The binder covers a patch built mostly from loops, with short stretches of helix and strand at its edges. Greasy phenylalanines and prolines lie there among charged side chains of both signs, so a good partner has to offer oil in some places and polarity in others. The patch belongs to a glutathione S-transferase domain protein from Actinomycetes. Structures and outcomes alike are computed here, and nobody has measured the binding.

Target sequence: MIFHLAFVADWDAAQAPGEYTVSTRGASLADVGFIHCSTAEQWRGVRERFYADVLAADLVLLSIDPTGLDVRHEPPAPGAEELFPHLYGPLPVSAVTGTAPVE
Starting design: GRLLTRKEAREFILKVKEKIMEKAKVKDLLMAGRKKNLNAAMIFKLESGGIINFLIKFTKEGDKFLPSLKMDKDDPYYEFIKSVFEEVLND

Computed backbone of the complex, before any changes:
Amino acid sequence: MIFHLAFVADWDAAQAPGEYTVSTRGASLADVGFIHCSTAEQWRGVRERFYADVLAADLVLLSIDPTGLDVRHEPPAPGAEELFPHLYGPLPVSAVTGTAPVE
Amino acid sequence: GRLLTRKEAREFILKVKEKIMEKAKVKDLLMAGRKKNLNAAMIFKLESGGIINFLIKFTKEGDKFLPSLKMDKDDPYYEFIKSVFEEVLND
């Protein structure tokens, strides 16, 4: 199970096409080559560190089943030791097993 | 527009990061797309609590790359980031 902090508007827009293609804060899959995700232990830190300026009501936490998806664990920046799951490809809406409000 | 080799494009990204680190009190950084993709999304968390978020996008022109800044022009940090981008590009 991996997780993604999505803007509510981006998640809503993904329903009709059945695919979600946003990576981090509006950088698209096409722009950067992968969707930036988190483990269960990482997503709260990402919220606090990099989304502090975003209202909780504007975010939604996606729970993702990685089965069959091209997920690679890679560092977020040069020299960083912490690895994050990166999804190389679009996120099918059907792979999202749940959503939760963000605090 | 100045055209860059692949090596210069990677150096350009690092120089922009370094210049921001020099001019602002940065607490934390997240980058995306630095592997095989030249485009770089950057999120800086400042000591003040401010968040700077932008994308450096490269367009391929033959064997060279043209960098551009993708950032909300209404962002309070836009003029600061634009000035850094132009400074590094003209260096």

On the target, F34, H36 and F50 give the patch its greasy and aromatic character, and the loop from P75 to P78 adds more. D31 and E74 carry negative charge, and R49 carries positive charge. The binder, a minibinder of 91 residues, meets this patch largely with its first three strands and the loop between strands 1 and 2.

Each candidate below changes the working design, which is the best design so far. A candidate replaces it only if the model prefers it. New contacts are described only where the model gives a pose firm enough to read.

## Candidate 1: positions 28 and 32

What happens when the binder's strand 1 takes two changes, D to Q at position 28 and A to P at position 32? In the starting design, D28 forms a salt bridge with target R49 and lies against F50, while the small A32 rests on target F34.

Prediction: The candidate is far less likely to bind, by the model, and the starting design remains the working design. No dependable pose shows where Q28 and P32 go. Proline lacks the backbone NH that strands normally use for pairing, so P32 may disturb strand 1, though the two changes are not separated.

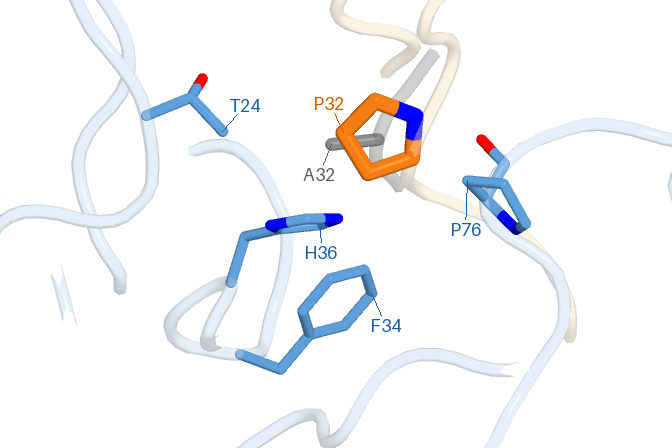
Binder change A32P, shown with target residues T24, F34, H36 and P76; the old side chain is gray, the new one orange and the target's residues blue. Throughout, dashed lines are the polar contacts of just the one model drawn; the text follows the consensus of the predictions, so the two can differ.

## Candidate 2: position 30

Can one greasy side chain stand in for another of the same size? The single change is L to I at position 30 in strand 1, where L30 nestles against target H36 and F50.

Prediction: Binding is predicted to be weaker, and the working design stays as it is. The model is not sure enough of I30's position to list its contacts. Since leucine and isoleucine match in size and greasiness, the different branching of the side chain is the likely cause.

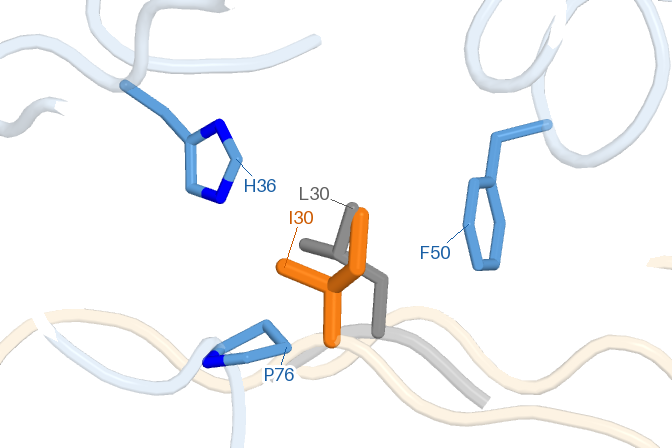
Binder change L30I, shown with target residues H36, F50 and P76.

## Candidate 3: positions 28, 29, 31 and 53

Does more aromatic surface help? Four changes come together: D to Y at position 28, L to F at 29, M to Y at 31 and N to Y at 53. D28 pairs with target R49 and touches F50. L29 only grazes F50, and M31 only grazes P76 and A77. In strand 3, the side chain of N53 hydrogen-bonds to the backbone of target R25 and also lies against that residue.

Prediction: The model expects this candidate to bind far more weakly, so it is set aside. None of the four new side chains has a trustworthy position. The added bulk may crowd the interface, but the result cannot be pinned on any one change.

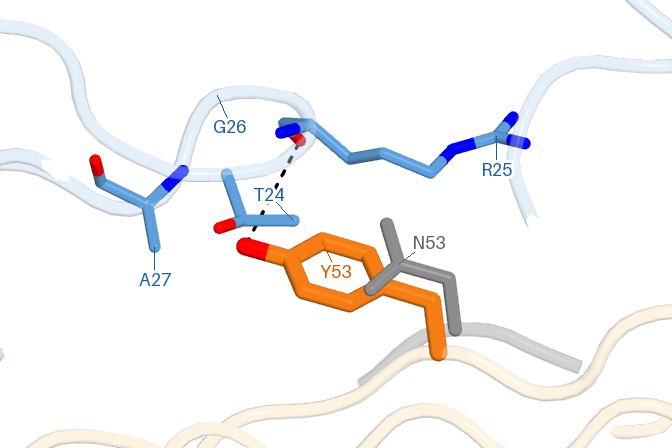
Binder change N53Y, shown with target residues T24, R25, G26 and A27.

## Candidate 4: positions 28, 33, 37 and 41

What if greasy bulk replaces small or polar residues? The changes are D to W at position 28, G to L at 33, N to L at 37 and A to T at 41. D28 holds its salt bridge to target R49 and its contact with F50. G33 lightly meets V32 and F34, and A41 lightly meets T24, A27 and V32. In the loop after strand 1, N37 uses its side chain to hydrogen-bond to the backbone of target D31, and it leans on V32.

Prediction: This set of changes is predicted to diminish binding by a large margin, and the working design is kept. The new contacts cannot be read. Leucine's side chain cannot form the hydrogen bond that N37 makes, which may be part of the loss.

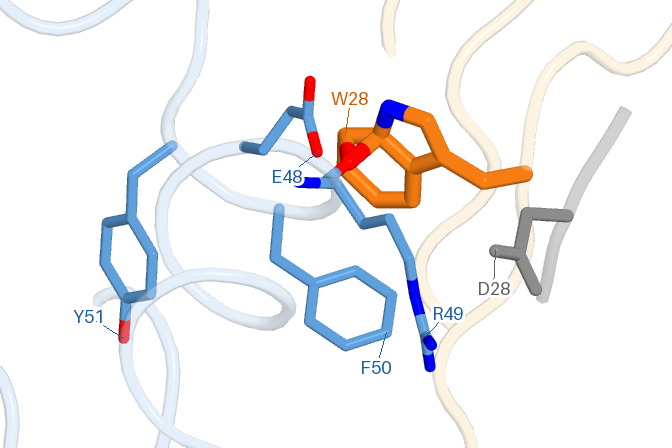
Binder change D28W, shown with target residues E48, R49, F50 and Y51.

## Candidate 5: position 43

Is there room for a much larger side chain in the middle of the interface? The only change is I to W at position 43 in strand 2, where I43 sits against target R25 and F50.

Prediction: Predicted binding is far weaker, and I43 stays. W43 has no settled place in the model. Tryptophan is much bigger than isoleucine, so a lack of space is the likely reason.

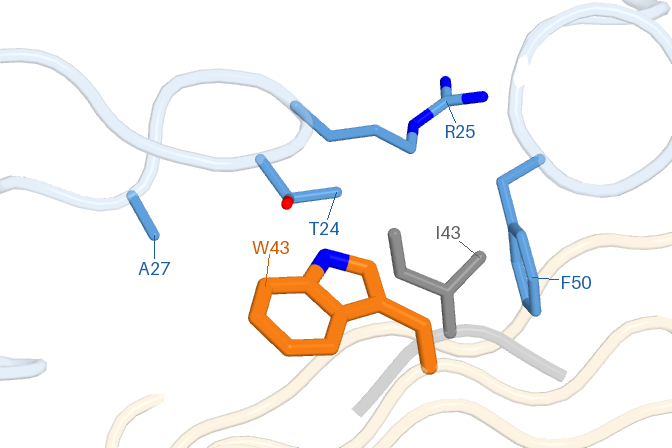
Binder change I43W, shown with target residues T24, R25, A27 and F50.

## Candidate 6: positions 28, 29, 32 and 55

Do four changes, three of them mild, add up to anything? They are D to E at position 28, L to V at 29, A to Y at 32 and L to I at 55. D28 pairs with target R49 and touches F50, L29 grazes F50, A32 rests on F34, and L55 in strand 3 covers part of D31.

Prediction: The candidate is less likely to bind, by the model, and is not carried forward. Its contacts remain unclear. Glutamate keeps the negative charge at position 28, so loss of that charge cannot be the explanation. Nothing here shows which change matters.

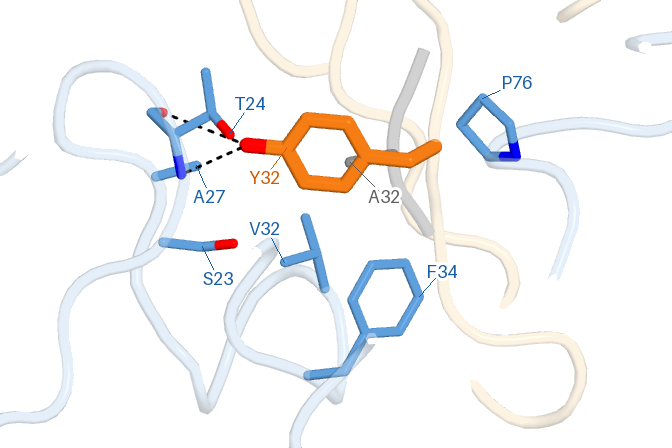
Binder change A32Y, shown with target residues S23, T24, A27, V32, F34 and P76.

## Candidate 7: position 51

How does strand 3 take a tryptophan? The single change is I to W at position 51, where I51 lies against target F50 and D53.

Prediction: The model has this candidate binding far more weakly, and I51 is retained. It gives no firm location for W51. An indole ring is probably too large for the space that isoleucine fills.

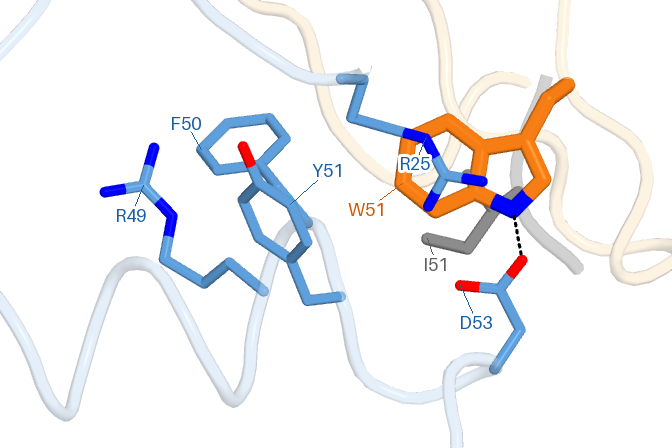
Binder change I51W, shown with target residues R25, R49, F50, Y51 and D53.

## Candidate 8: positions 31 and 55

Would a positive charge near target D31 be useful? Two changes are made, M to Y at position 31 and L to K at position 55. M31 makes only light contact with target P76 and A77, while L55 rests against D31.

Prediction: Together they are predicted to diminish binding strongly, so the working design is unchanged. Neither new residue can be placed with confidence. Binder K57 and K70 already form salt bridges with D31, so another positive charge may have little to add.

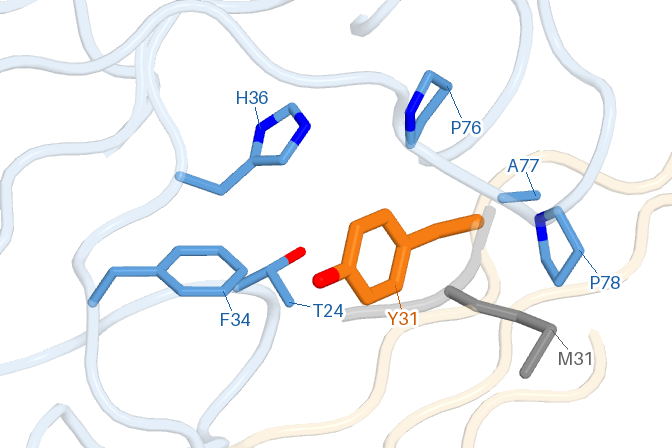
Binder change M31Y, laid onto the earlier design's pose, with target residues T24, F34, H36, P76, A77 and P78.

## Candidate 9: positions 35 and 37

What does the loop after strand 1 tolerate? The changes are K to R at position 35 and N to Y at position 37. K35 forms a salt bridge with target E74. N37 hydrogen-bonds through its side chain to the backbone of D31 and touches V32.

Prediction: Binding is predicted to be weaker, and both original residues stay. The new contacts are not resolved. Arginine preserves the positive charge, so the larger tyrosine is the more likely trouble, but this pair does not prove it.

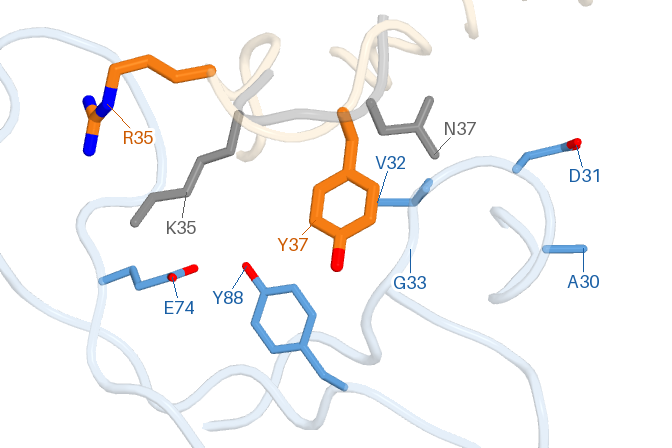
Binder changes N37Y and K35R, shown with target residues A30, D31, V32, G33, E74 and Y88.

## Candidate 10: position 55

What does a positive charge do at position 55 on its own? The change is L to R, replacing the greasy L55 that lies against target D31.

Prediction: The candidate is far less likely to bind, by the model, and L55 remains. R55 has no reliable pose. Opposite charges attract, yet that attraction does not seem to repay the loss of a greasy side chain here.

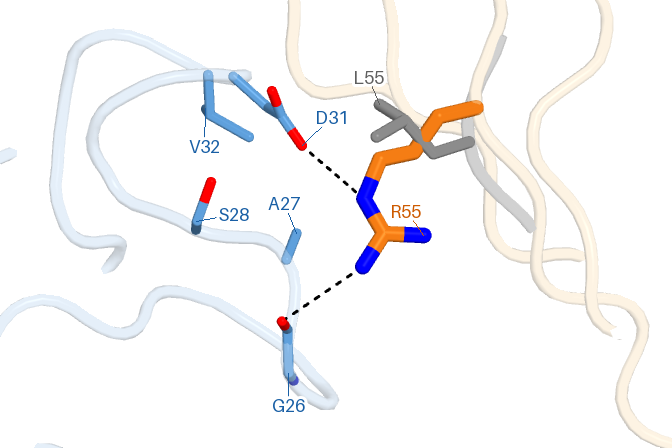
Binder change L55R, shown with target residues G26, A27, S28, D31 and V32.

## Candidate 11: position 28

What does tyrosine do at position 28 when nothing else changes? The change is D to Y. It gives up the salt bridge between D28 and target R49, along with aspartate's contact with F50.

Prediction: The candidate is predicted to bind more tightly and becomes the new working design. Y28 now lies against both R49 and F50. A broad aromatic side chain probably offers F50 more greasy surface than aspartate can.

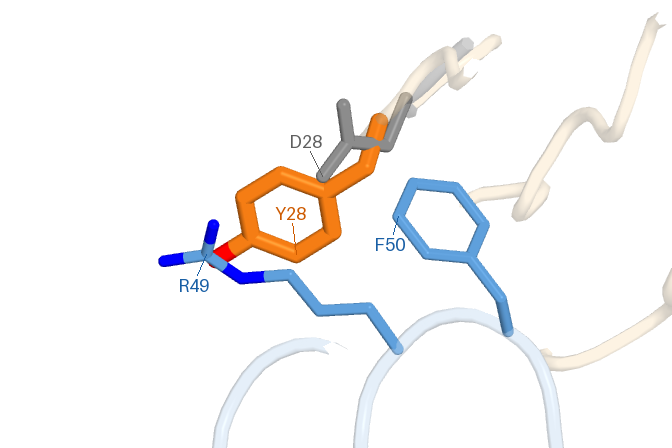
Binder change D28Y, shown with target residues R49 and F50.

## Candidate 12: positions 23, 28, 45 and 55

How do four scattered changes fare in the new working design? They are K to R at position 23, Y to P at 28, K to M at 45 and L to I at 55. K23, in helix 1, has no steady contact with the target. Y28 covers R49 and F50, and L55 touches D31. In strand 2, K45 hydrogen-bonds through its side chain to the backbone of target E48 and R49, and also lies along R49.

Prediction: Predicted binding is far weaker, and none of these changes is kept. The model cannot fix the new side chains in place. Methionine is a poor hydrogen-bonding partner, so the change at 45 may contribute.

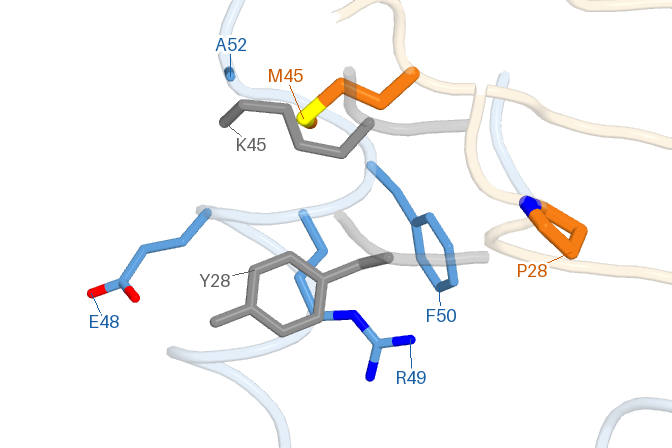
Binder changes K45M and Y28P, shown with target residues E48, R49, F50 and A52.

## Candidate 13: positions 28, 29, 51 and 55

Does the ring at position 28 need its hydroxyl, and what can change around it? The set is Y to F at position 28, L to W at 29, I to K at 51 and L to A at 55. Y28 rests on target R49 and F50, L29 brushes F50, I51 meets F50 and D53, and L55 meets D31.

Prediction: The model expects far weaker binding, and the working design stands. No clear contacts emerge. Putting a charged lysine against greasy F50 is a plausible cost, but the question about the hydroxyl stays open because the changes are mixed.

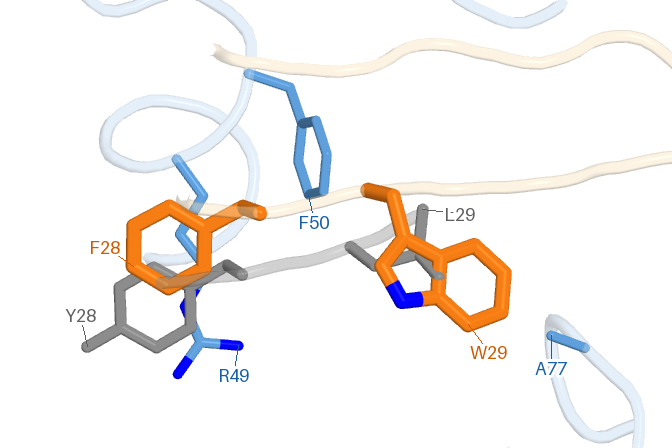
Binder changes Y28F and L29W, shown with target residues R49, F50 and A77.

## Candidate 14: position 45

Can position 45 be purely greasy? The single change is K to L, where K45 hydrogen-bonds to the backbone of target E48 and R49 and lies along R49.

Prediction: This change is predicted to diminish binding greatly, so K45 is kept. L45 has no dependable placement. Its side chain cannot hydrogen-bond, and that is the likely reason.

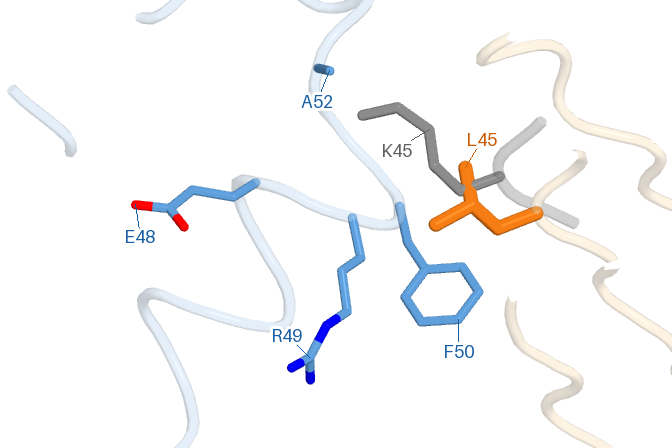
Binder change K45L, shown with target residues E48, R49, F50 and A52.

## Candidate 15: positions 30, 33, 53 and 55

What follows from L to I at position 30, G to S at 33, N to P at 53 and L to F at 55? L30 lies against target H36 and F50, and G33 lightly touches V32 and F34. N53 hydrogen-bonds to the backbone of R25 and rests on it, while L55 covers D31.

Prediction: The candidate is far less likely to bind, by the model, and is dropped. Its contacts cannot be read. Proline's side chain cannot replace the hydrogen bond from N53, which may add to the loss, but the four effects are not separated.

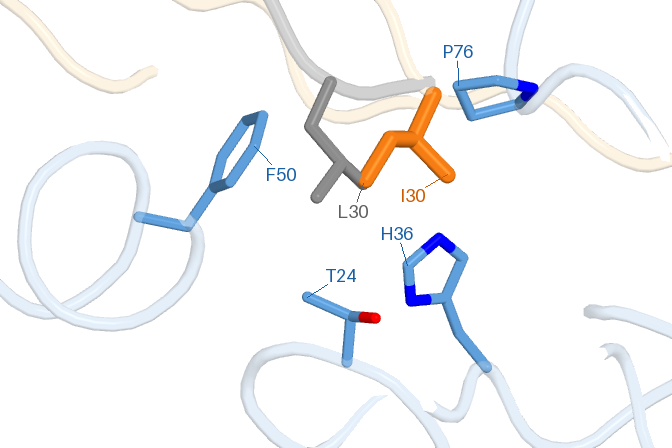
Binder change L30I, shown with target residues T24, H36, F50 and P76.

## Candidate 16: positions 28, 30, 33 and 43

Can the greasy contacts be reshaped all at once? The changes are Y to H at position 28, L to F at 30, G to A at 33 and I to V at 43. Y28 meets target R49 and F50, L30 meets H36 and F50, G33 grazes V32 and F34, and I43 meets R25 and F50.

Prediction: Binding is predicted to be far weaker, and the working design is untouched. The model offers no firm pose, and the known contacts do not say which change is to blame.

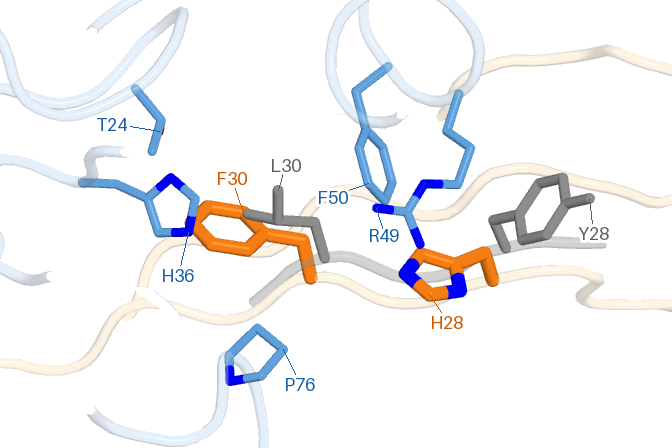
Binder changes L30F and Y28H, shown with target residues T24, H36, R49, F50 and P76.

## Candidate 17: positions 32 and 45

What do two small polar residues bring? The changes are A to S at position 32, where A32 rests on target F34, and K to Q at position 45, where K45 hydrogen-bonds to the backbone of E48 and R49 and lies along R49.

Prediction: The pair is predicted to boost binding by a large margin and becomes the working design. S32 still touches F34, and Q45 keeps every contact that K45 had. Nearby, L30 trades H36 for P76, and G33 gains a backbone-to-backbone hydrogen bond with P76. Q45 also removes a positive charge from beside positively charged R49, which may help, though the two changes are not tested apart.

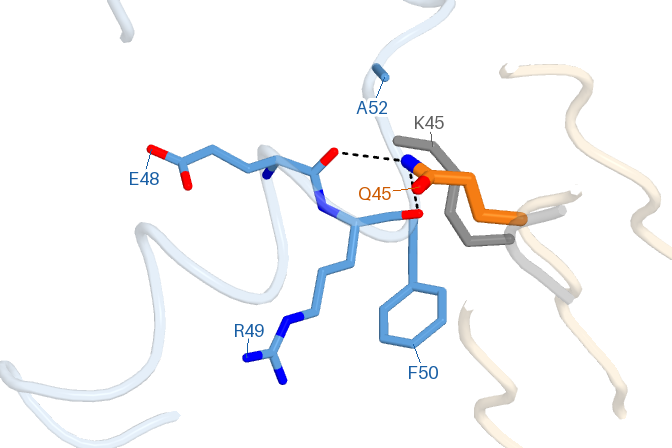
Binder change K45Q, shown with target residues E48, R49, F50 and A52.

## Candidate 18: positions 40 and 70

Do residues outside the main contacts matter? The changes are A to T at position 40 in strand 2 and K to E at position 70 in strand 4. Neither A40 nor K70 has a steady target contact in the working design.

Prediction: Predicted binding is weaker, and both changes are left out. T40 still touches nothing steadily, while E70 sits close to target D31. Two negative charges repel, so E70 is the likelier source of the loss.

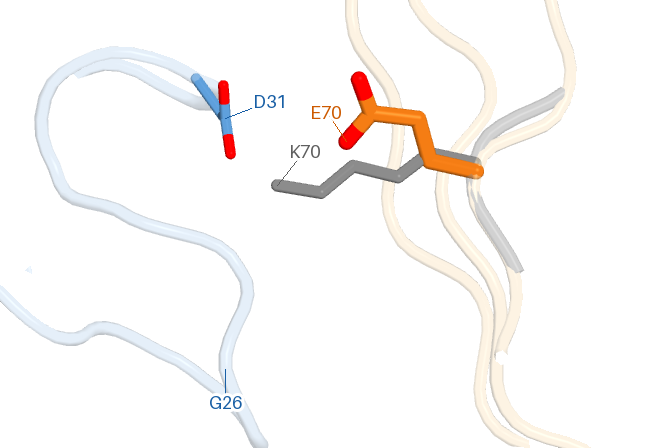
Binder change K70E, shown with target residues G26 and D31.

## Candidate 19: positions 32, 36, 73 and 75

What does a long greasy side chain do at position 32? S to M at 32 comes with K to P at 36, K to E at 73 and D to S at 75. S32 touches target F34, and the other three residues, all in loops, have no steady target contact.

Prediction: The candidate is more likely to bind, by the model, and becomes the working design. M32 reaches T24, V32, F34 and H36, and binder R34 gains contact with E74 and P76. P36, E73 and S75 still touch nothing steadily. The greater greasy reach of M32 is a likely contributor, but the other changes could also play a part.

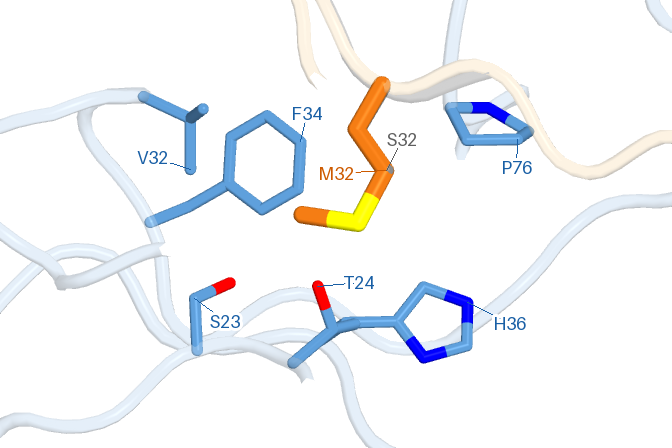
Binder change S32M, shown with target residues S23, T24, V32, F34, H36 and P76.

## The best design and what the target wants

The best design overall is the one from candidate 19. It is far more likely to bind than the starting design, by the model, and its interface is modelled with confidence. It carries Y28, M32, P36, Q45, E73 and S75.

Final design: GRLLTRKEAREFILKVKEKIMEKAKVKYLLMMGRKPNLNAAMIFQLESGGIINFLIKFTKEGDKFLPSLKMDEDSPYYEFIKSVFEEVLND

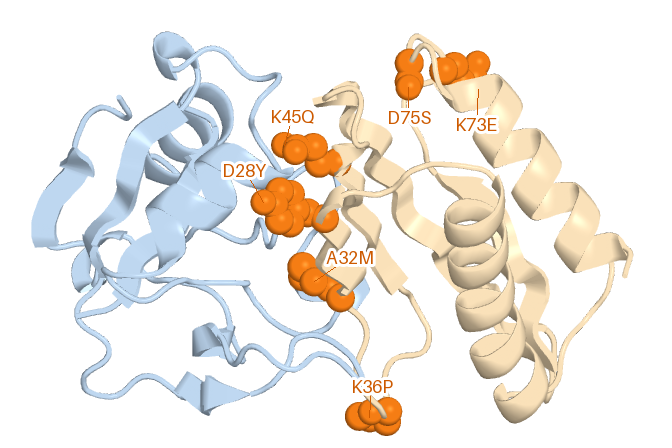
The whole final complex, with the target in pale blue, the binder in pale orange and the side chains that differ from the start as orange spheres.

The predictions favor a greasy core around target F50. Binder Y28, L30, I43 and I51 all touch it. Tyrosine at 28 helps when tested alone, whereas isoleucine at 30 and tryptophan at 43 or 51 each weaken predicted binding alone. The core seems to want well-fitted side chains, not simply larger ones. Next to it, a flexible greasy residue at 32 appears to suit T24, V32, F34 and H36, though methionine is tested only in company.

Around that core, polarity matters. Position 45 favors a side chain that can hydrogen-bond to the backbone of E48 and R49. Glutamine keeps those bonds in a much improved pair, while leucine alone does badly. N37 and N39 both hydrogen-bond to the backbone of D31. N37 is replaced only in losing groups and N39 is never changed, so keeping both is the cautious choice. R34, also never changed, forms a salt bridge with E74.

Near D31, the predictions favor keeping K57, which pairs with it, and avoiding negative charge at position 70. They also favor leucine at 55, because arginine there is much worse on its own. What to avoid, then, is oversized rings in the core, a purely greasy residue at 45, and charge placed by simple attraction without regard to the contact it replaces.